# A minibinder for a response regulator receiver protein

The target is a response regulator receiver protein from Alphaproteobacteria.

Target sequence: MKITPPDPPLKAARIMAVDDEPANLSLVERAFHREGFQDVATFLDARDALAEFAARMPDLVLLDLMMPGVDGYELLESFRRLTPETDYLPILVLTADSTMNARLRALSLGANDVLLKPYDVAEILMRSWVLLDTRRRFKAVSAR

Starting binder sequence: MSKFEKIIEESGDIAKWMEEIEKLFDELPNMNDEDKEKAIEEIMKLQAKVQDELQKQKKKENQ

All structures and binding effects described here are computed predictions rather than measurements.

## Charged and nonpolar contacts along the binder's helices

Round 1 makes the substitution Glu22→Val in the starting binder, the initial template. By the model, the variant is less likely to bind. In helix 2, Glu22 forms salt bridges with target Arg103 and Arg127, despite lying near target Asp113. Valine cannot pair with either arginine, which may explain why no reliable binding pose emerges.

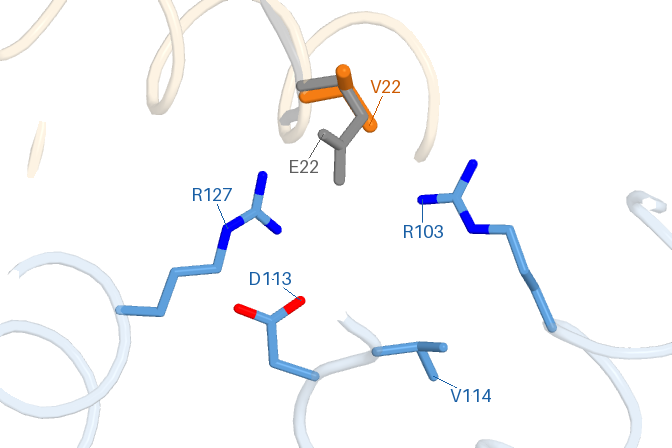
Glu22→Val overlaid on the template's pose, with the old side chain gray, the new one orange, and target Arg103, Asp113 and Arg127 blue. In every panel, a dashed line is a polar contact in that particular model; the discussion ignores those that don't recur across predictions.

Round 2 combines Asn30→Val and Leu54→Glu, and predicted binding becomes less likely. Binder Asn30 has no stable contact, whereas Leu54 in helix 3 rests against target Leu107. A charge beside that nonpolar residue is plausibly costly, but the pose is uncertain and neither substitution is tested alone.

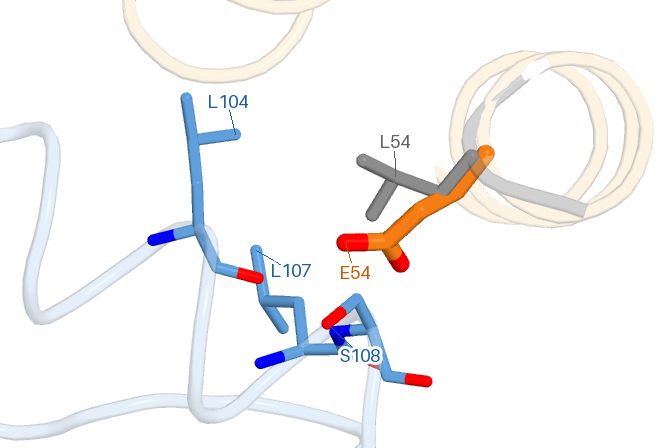
Leu54→Glu overlaid on the template's pose, near target Leu104, Leu107 and Ser108.

Round 3, with Gln47→Phe and Leu54→Thr, gives a design the model finds less likely to bind. Binder Gln47 only grazes target Asn112, Asp113 and Leu131. A ring may fit that partly polar spot badly, and threonine offers target Leu107 less nonpolar surface, though no dependable pose confirms either idea.

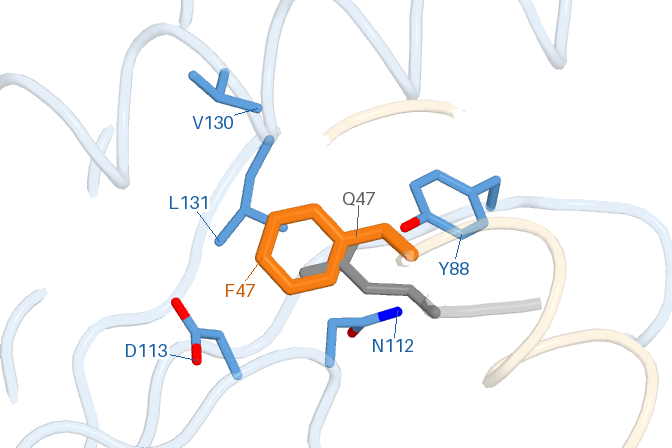
Gln47→Phe with target Tyr88, Asn112, Asp113 and Leu131.

Round 4 introduces Phe4→His, Glu22→Arg and Ile40→Leu. Binding is less likely in the model, which cannot place the variant securely. In the template, Phe4 of helix 1 covers target Asn101, Leu104, Arg105 and Ser108, while Ile40 meets target Trp129 and Val130. Either patch could suffer, and binder Arg22 would face the target's like-charged arginines.

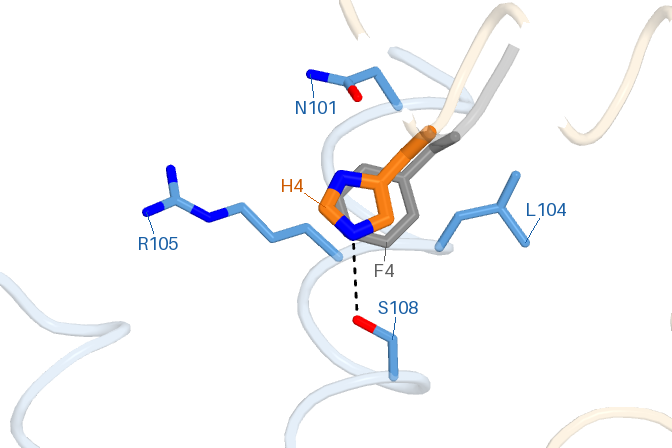
Phe4→His with target Asn101, Leu104, Arg105 and Ser108.

Round 5 tests Lys58→His, which leaves the predicted likelihood of binding about the same. Histidine loses lysine's hydrogen bond to the backbone of target Ser108, and the bond from binder Lys36 to target Thr4 also disappears. Neither seems essential. The template is unchanged.

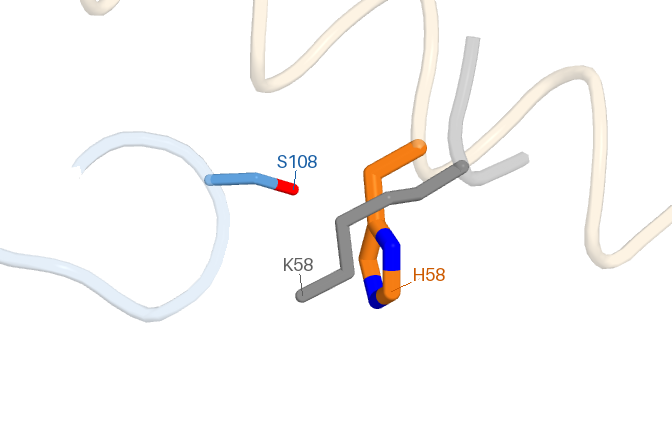
Lys58→His beside target Ser108.

In round 6, Val50→Phe makes the design less likely to bind, by the model. Binder Val50 only brushes target Leu107, and enlarging it leaves the pose unresolved. The ring may crowd the interface or the binder's own helices.

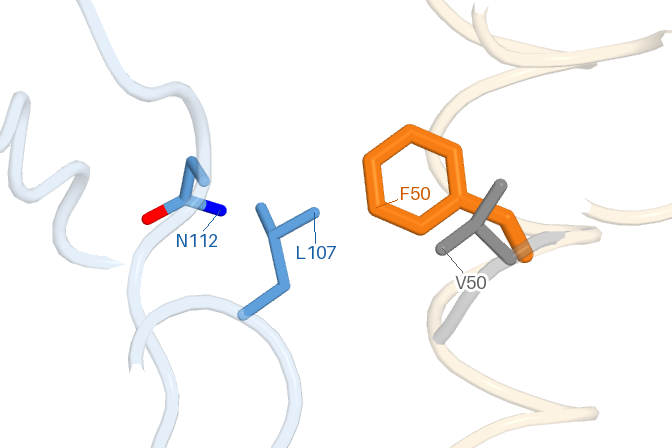
Val50→Phe near target Leu107 and Asn112.

## The surface around target Met126 and Val130

Round 7 pairs Glu22→Thr with Ile40→Met, and the model rates binding less likely, with no trustworthy pose. Methionine replaces a branched side chain against target Trp129 and Val130. Threonine, like valine and arginine before it, removes the binder's negative charge at position 22, a possible common cause.

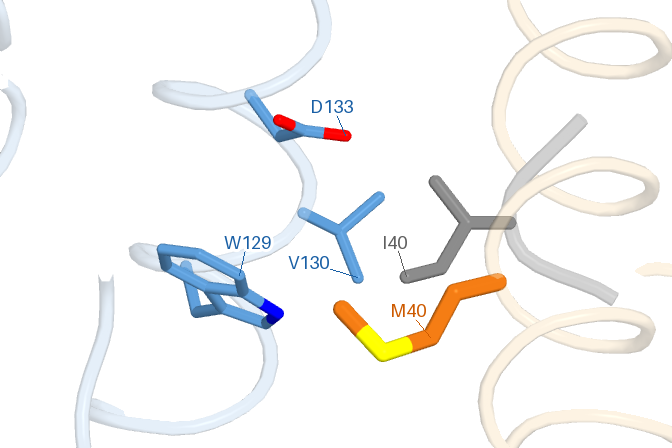
Ile40→Met with target Trp129, Val130 and Asp133.

Round 8 makes Leu28→Asn alone. The computed chance of binding falls, and the placement becomes uncertain. Binder Leu28 lies against target Met126, a hydrophobic contact that a polar amide probably cannot maintain.

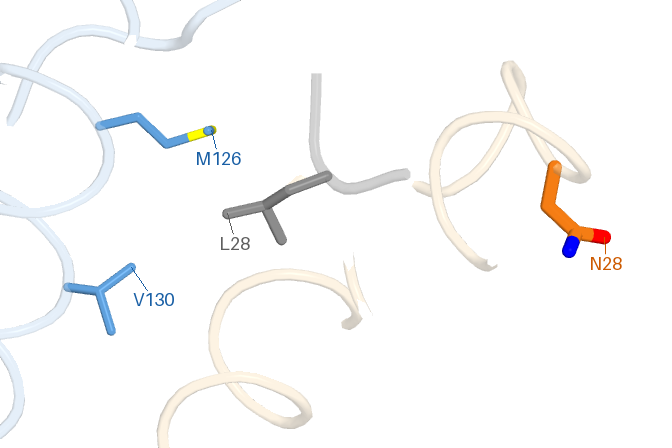
Leu28→Asn overlaid on the template's pose, near target Met126 and Val130.

Round 9 brings together Ser2→Gly, Phe25→Gln and Glu37→Asp, and this variant is predicted to be less likely to bind. In the template, Ser2 hydrogen-bonds to target Asn101, Phe25 lies across target Met126, Arg127 and Val130, and Glu37 pairs with target Arg137. Losing the ring could matter, but the effects are mixed together and no clear pose results.

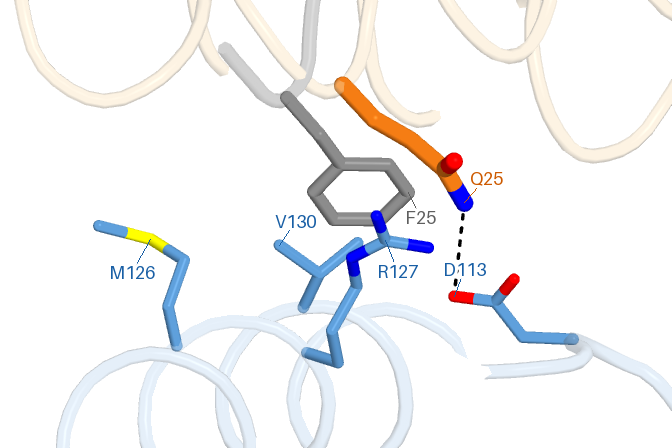
Phe25→Gln with target Met126, Arg127 and Val130.

Round 10 applies Asn30→Tyr, Ile40→Phe and Leu54→Gly. The model finds binding less likely and settles on no convincing arrangement. Binder position 30 has no steady contact to lose. Phenylalanine may be too bulky beside target Trp129 and Val130, while glycine removes the side chain that meets target Leu107 and tends to loosen helices.

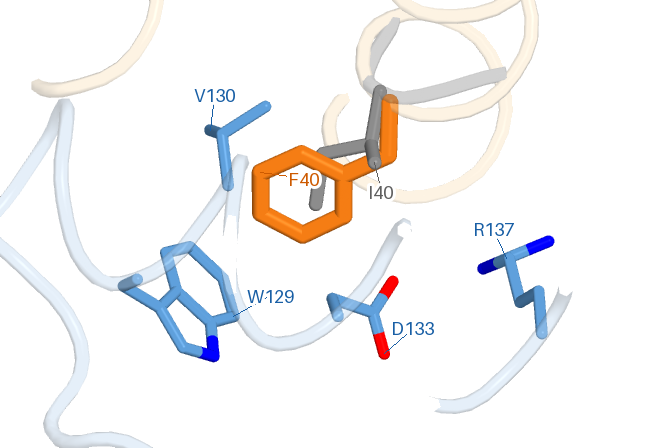
Ile40→Phe overlaid on the template's pose, near target Trp129, Val130, Asp133 and Arg137.

## The target helices bearing Leu104 and Arg137

In round 11, Ile8→Leu and Glu41→Arg make the design more likely to bind, by the model, and it becomes the template. Binder Leu8 keeps isoleucine's contacts with target Met100 and Leu104. Arg41 trades a salt bridge with target Arg137 for a like-charge approach, while binder Pro29 and Lys36 lose their contacts with target Met126 and Thr4, respectively. These contacts do not explain the gain, and neither substitution can be credited alone.

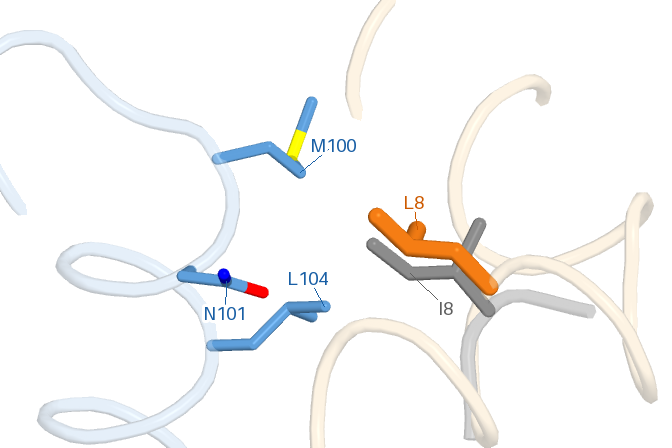
Ile8→Leu with target Met100, Asn101 and Leu104.

Round 12 tries Gln51→Ile on the new template, making predicted binding less likely. Binder Gln51 hydrogen-bonds to the backbone of target Leu107 and Ala111, which isoleucine merely skims. Exposed backbone groups here appear to need a polar partner, and glutamine stays.

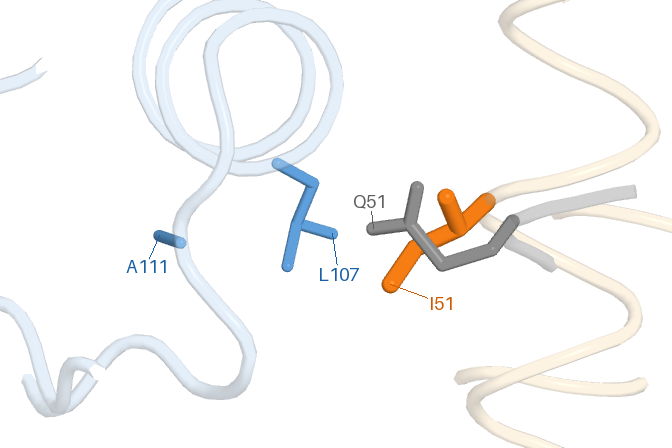
Gln51→Ile beside target Leu107 and Ala111.

With Leu54→Val in round 13, the modelled design is about as likely to bind, so the template stands. Valine contacts target Ser108 instead of Leu107, and binder Gln55 gains a hydrogen bond to that serine's backbone. Binder Phe4 loses touch with target Ser108, as does Met18 with target Leu104. The gains and losses may cancel.

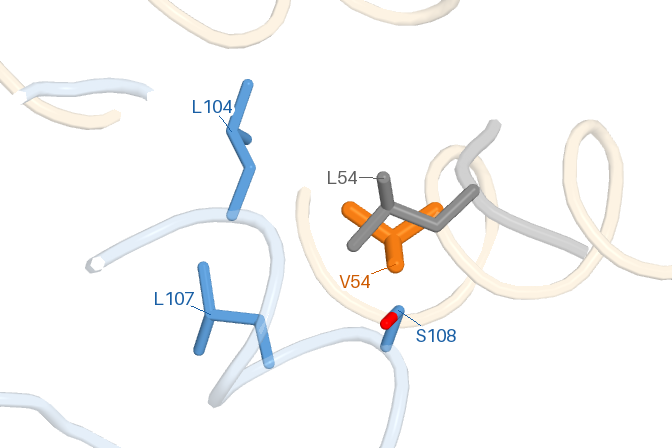
Leu54→Val with target Leu104, Leu107 and Ser108.

Round 14 combines Phe4→Glu, Phe25→Tyr and Ile40→Val. The model judges binding more likely, and all three enter the template. Binder Glu4 still meets target Asn101 and Leu104, though no longer Arg105 or Ser108. Tyr25 keeps a ring against target Arg127 and Val130, and Val40 stays against target Trp129 and Val130. Binder Ser2 loses its hydrogen bond to target Asn101. With no new contact, the source of the improvement is unclear.

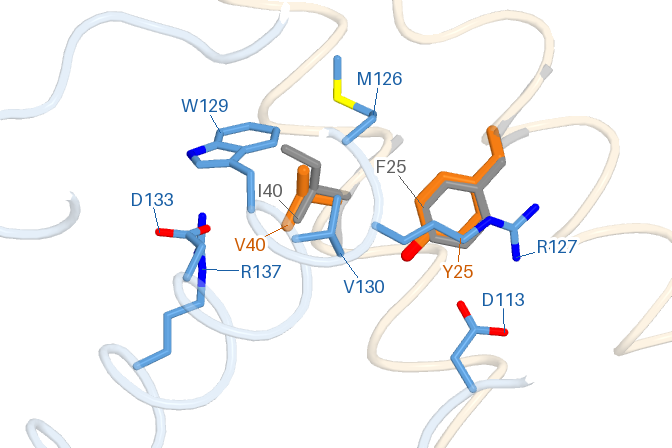
Phe25→Tyr and Ile40→Val with target Met126, Arg127, Trp129 and Val130.

Round 15, with Glu5→Thr and Arg41→Tyr, leaves predicted binding about as likely, and neither is kept. Binder position 5 gives up a faint contact with target Asn101. Tyr41 removes the like charge near target Arg137 but hardly reaches that residue, and binder Glu37 loses its salt bridge to it, perhaps offsetting any relief.

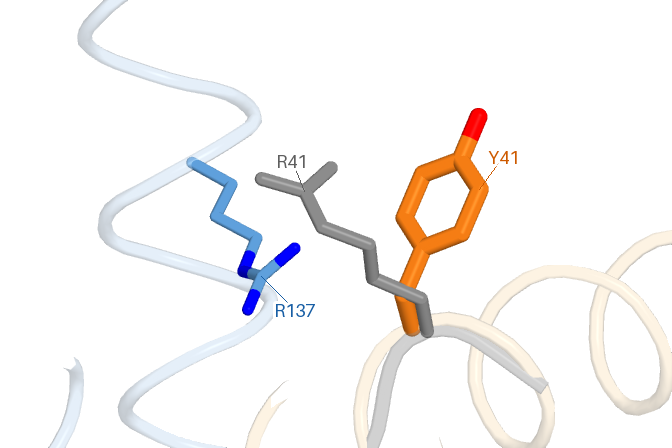
Arg41→Tyr beside target Arg137.

Round 16 makes Met44→Gln. By the model, the variant is more likely to bind, and it becomes the template. Methionine rests against target Thr134 and Arg137. Glutamine instead contacts target Val130 and hydrogen-bonds to its backbone, as well as to target Asp133 and Thr134. An amide of similar length both donates and accepts hydrogen bonds, which seems to suit this polar site, even though binder Val40 loses contact with target Trp129.

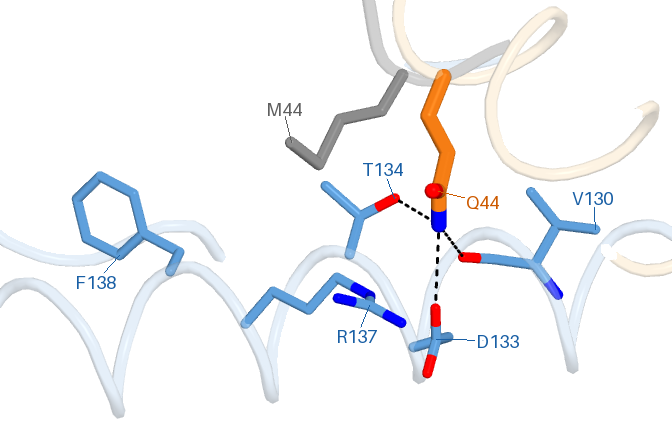
Met44→Gln with target Val130, Asp133, Thr134 and Arg137.

## The patch from target Met100 to Leu107

Round 17 pairs Met18→Leu with Lys36→Arg, and the computed likelihood of binding holds about level. Binder Met18 spans target Met100, Arg103, Leu104 and Leu107, and leucine retains all but Leu104. Arg36 settles against target Ile3, where lysine only brushes the target's N-terminus. The template stays.

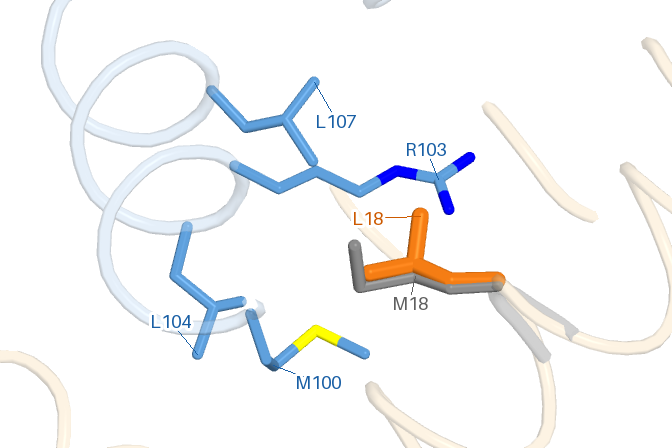
Met18→Leu with target Met100, Arg103, Leu104 and Leu107.

In round 18, Glu5→Asp and Met18→Leu give a design about as likely to bind in the model, and it is not adopted. Binder Asp5 turns a glancing contact with target Asn101 into a hydrogen bond, while Leu18 again misses target Leu104. An added hydrogen bond need not bring a net gain.

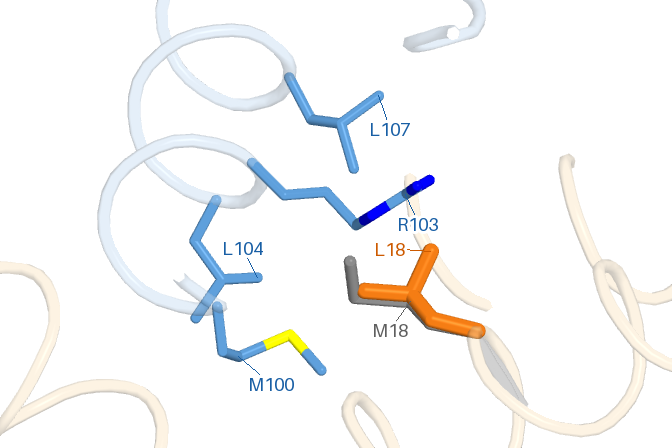
Met18→Leu facing target Met100, Arg103, Leu104 and Leu107.

Round 19 tests Met18→Leu with Lys56→Arg. Predicted binding is about as likely as before, and the template is retained. Neither side chain at binder position 56 makes a lasting contact, and Leu18 keeps target Met100, Arg103 and Leu107. Across these pairings, leucine looks tolerated without offering an advantage.

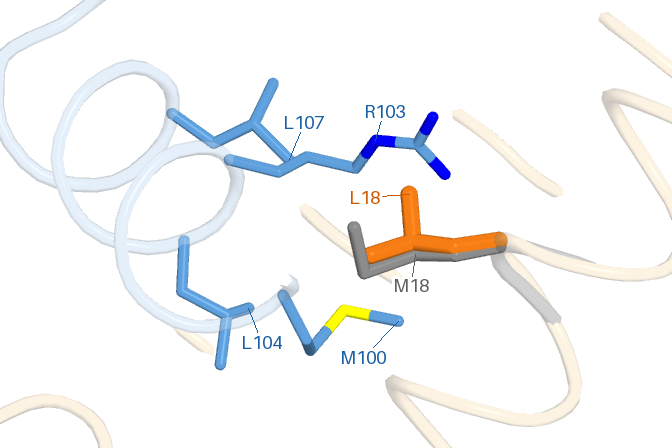
Met18→Leu amid target Met100, Arg103, Leu104 and Leu107.

## The whole interface

The best design is the template from round 16, which the model finds far more likely to bind than the starting binder. It carries Phe4→Glu, Ile8→Leu, Phe25→Tyr, Ile40→Val, Glu41→Arg and Met44→Gln.

Final binder sequence: MSKEEKILEESGDIAKWMEEIEKLYDELPNMNDEDKEKAVREIQKLQAKVQDELQKQKKKENQ

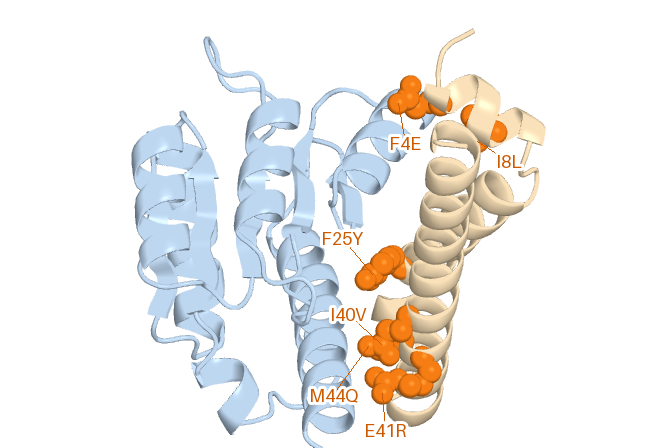
The final complex, with the target pale blue, the binder pale orange and the side chains that differ from the start as orange spheres.

This interface is predicted with confidence. In it, binder Arg41 forms a salt bridge with target Asp133 while remaining near target Arg137, which may explain why its charge is tolerated. Binder Glu22 retains its salt bridge with target Arg127.

The predictions favor a binder that covers two largely nonpolar patches. Target Met100, Leu104 and Leu107 suit leucine at binder position 8, methionine or leucine at 18, and leucine or valine at 54. Target Met126 and Val130 suit an aromatic ring at binder position 25, leucine at 28, and a compact branched side chain at 40. Binder position 4 need not be aromatic.

They also favor specific polar partners: glutamate at binder position 22 for target Arg127, glutamine at 51 for the target backbone at Ala111, and glutamine at 44 for target Val130, Asp133 and Thr134, the only gain traced to a single substitution.

In the binder, the predictions argue against removing the acid at 22, making 28 polar, making 51 nonpolar or putting a large ring at 50. Less certainly, because they are tested only in combinations, they also disfavor phenylalanine at 40 or 47, loss of the ring at 25, and glycine or a polar side chain at 54.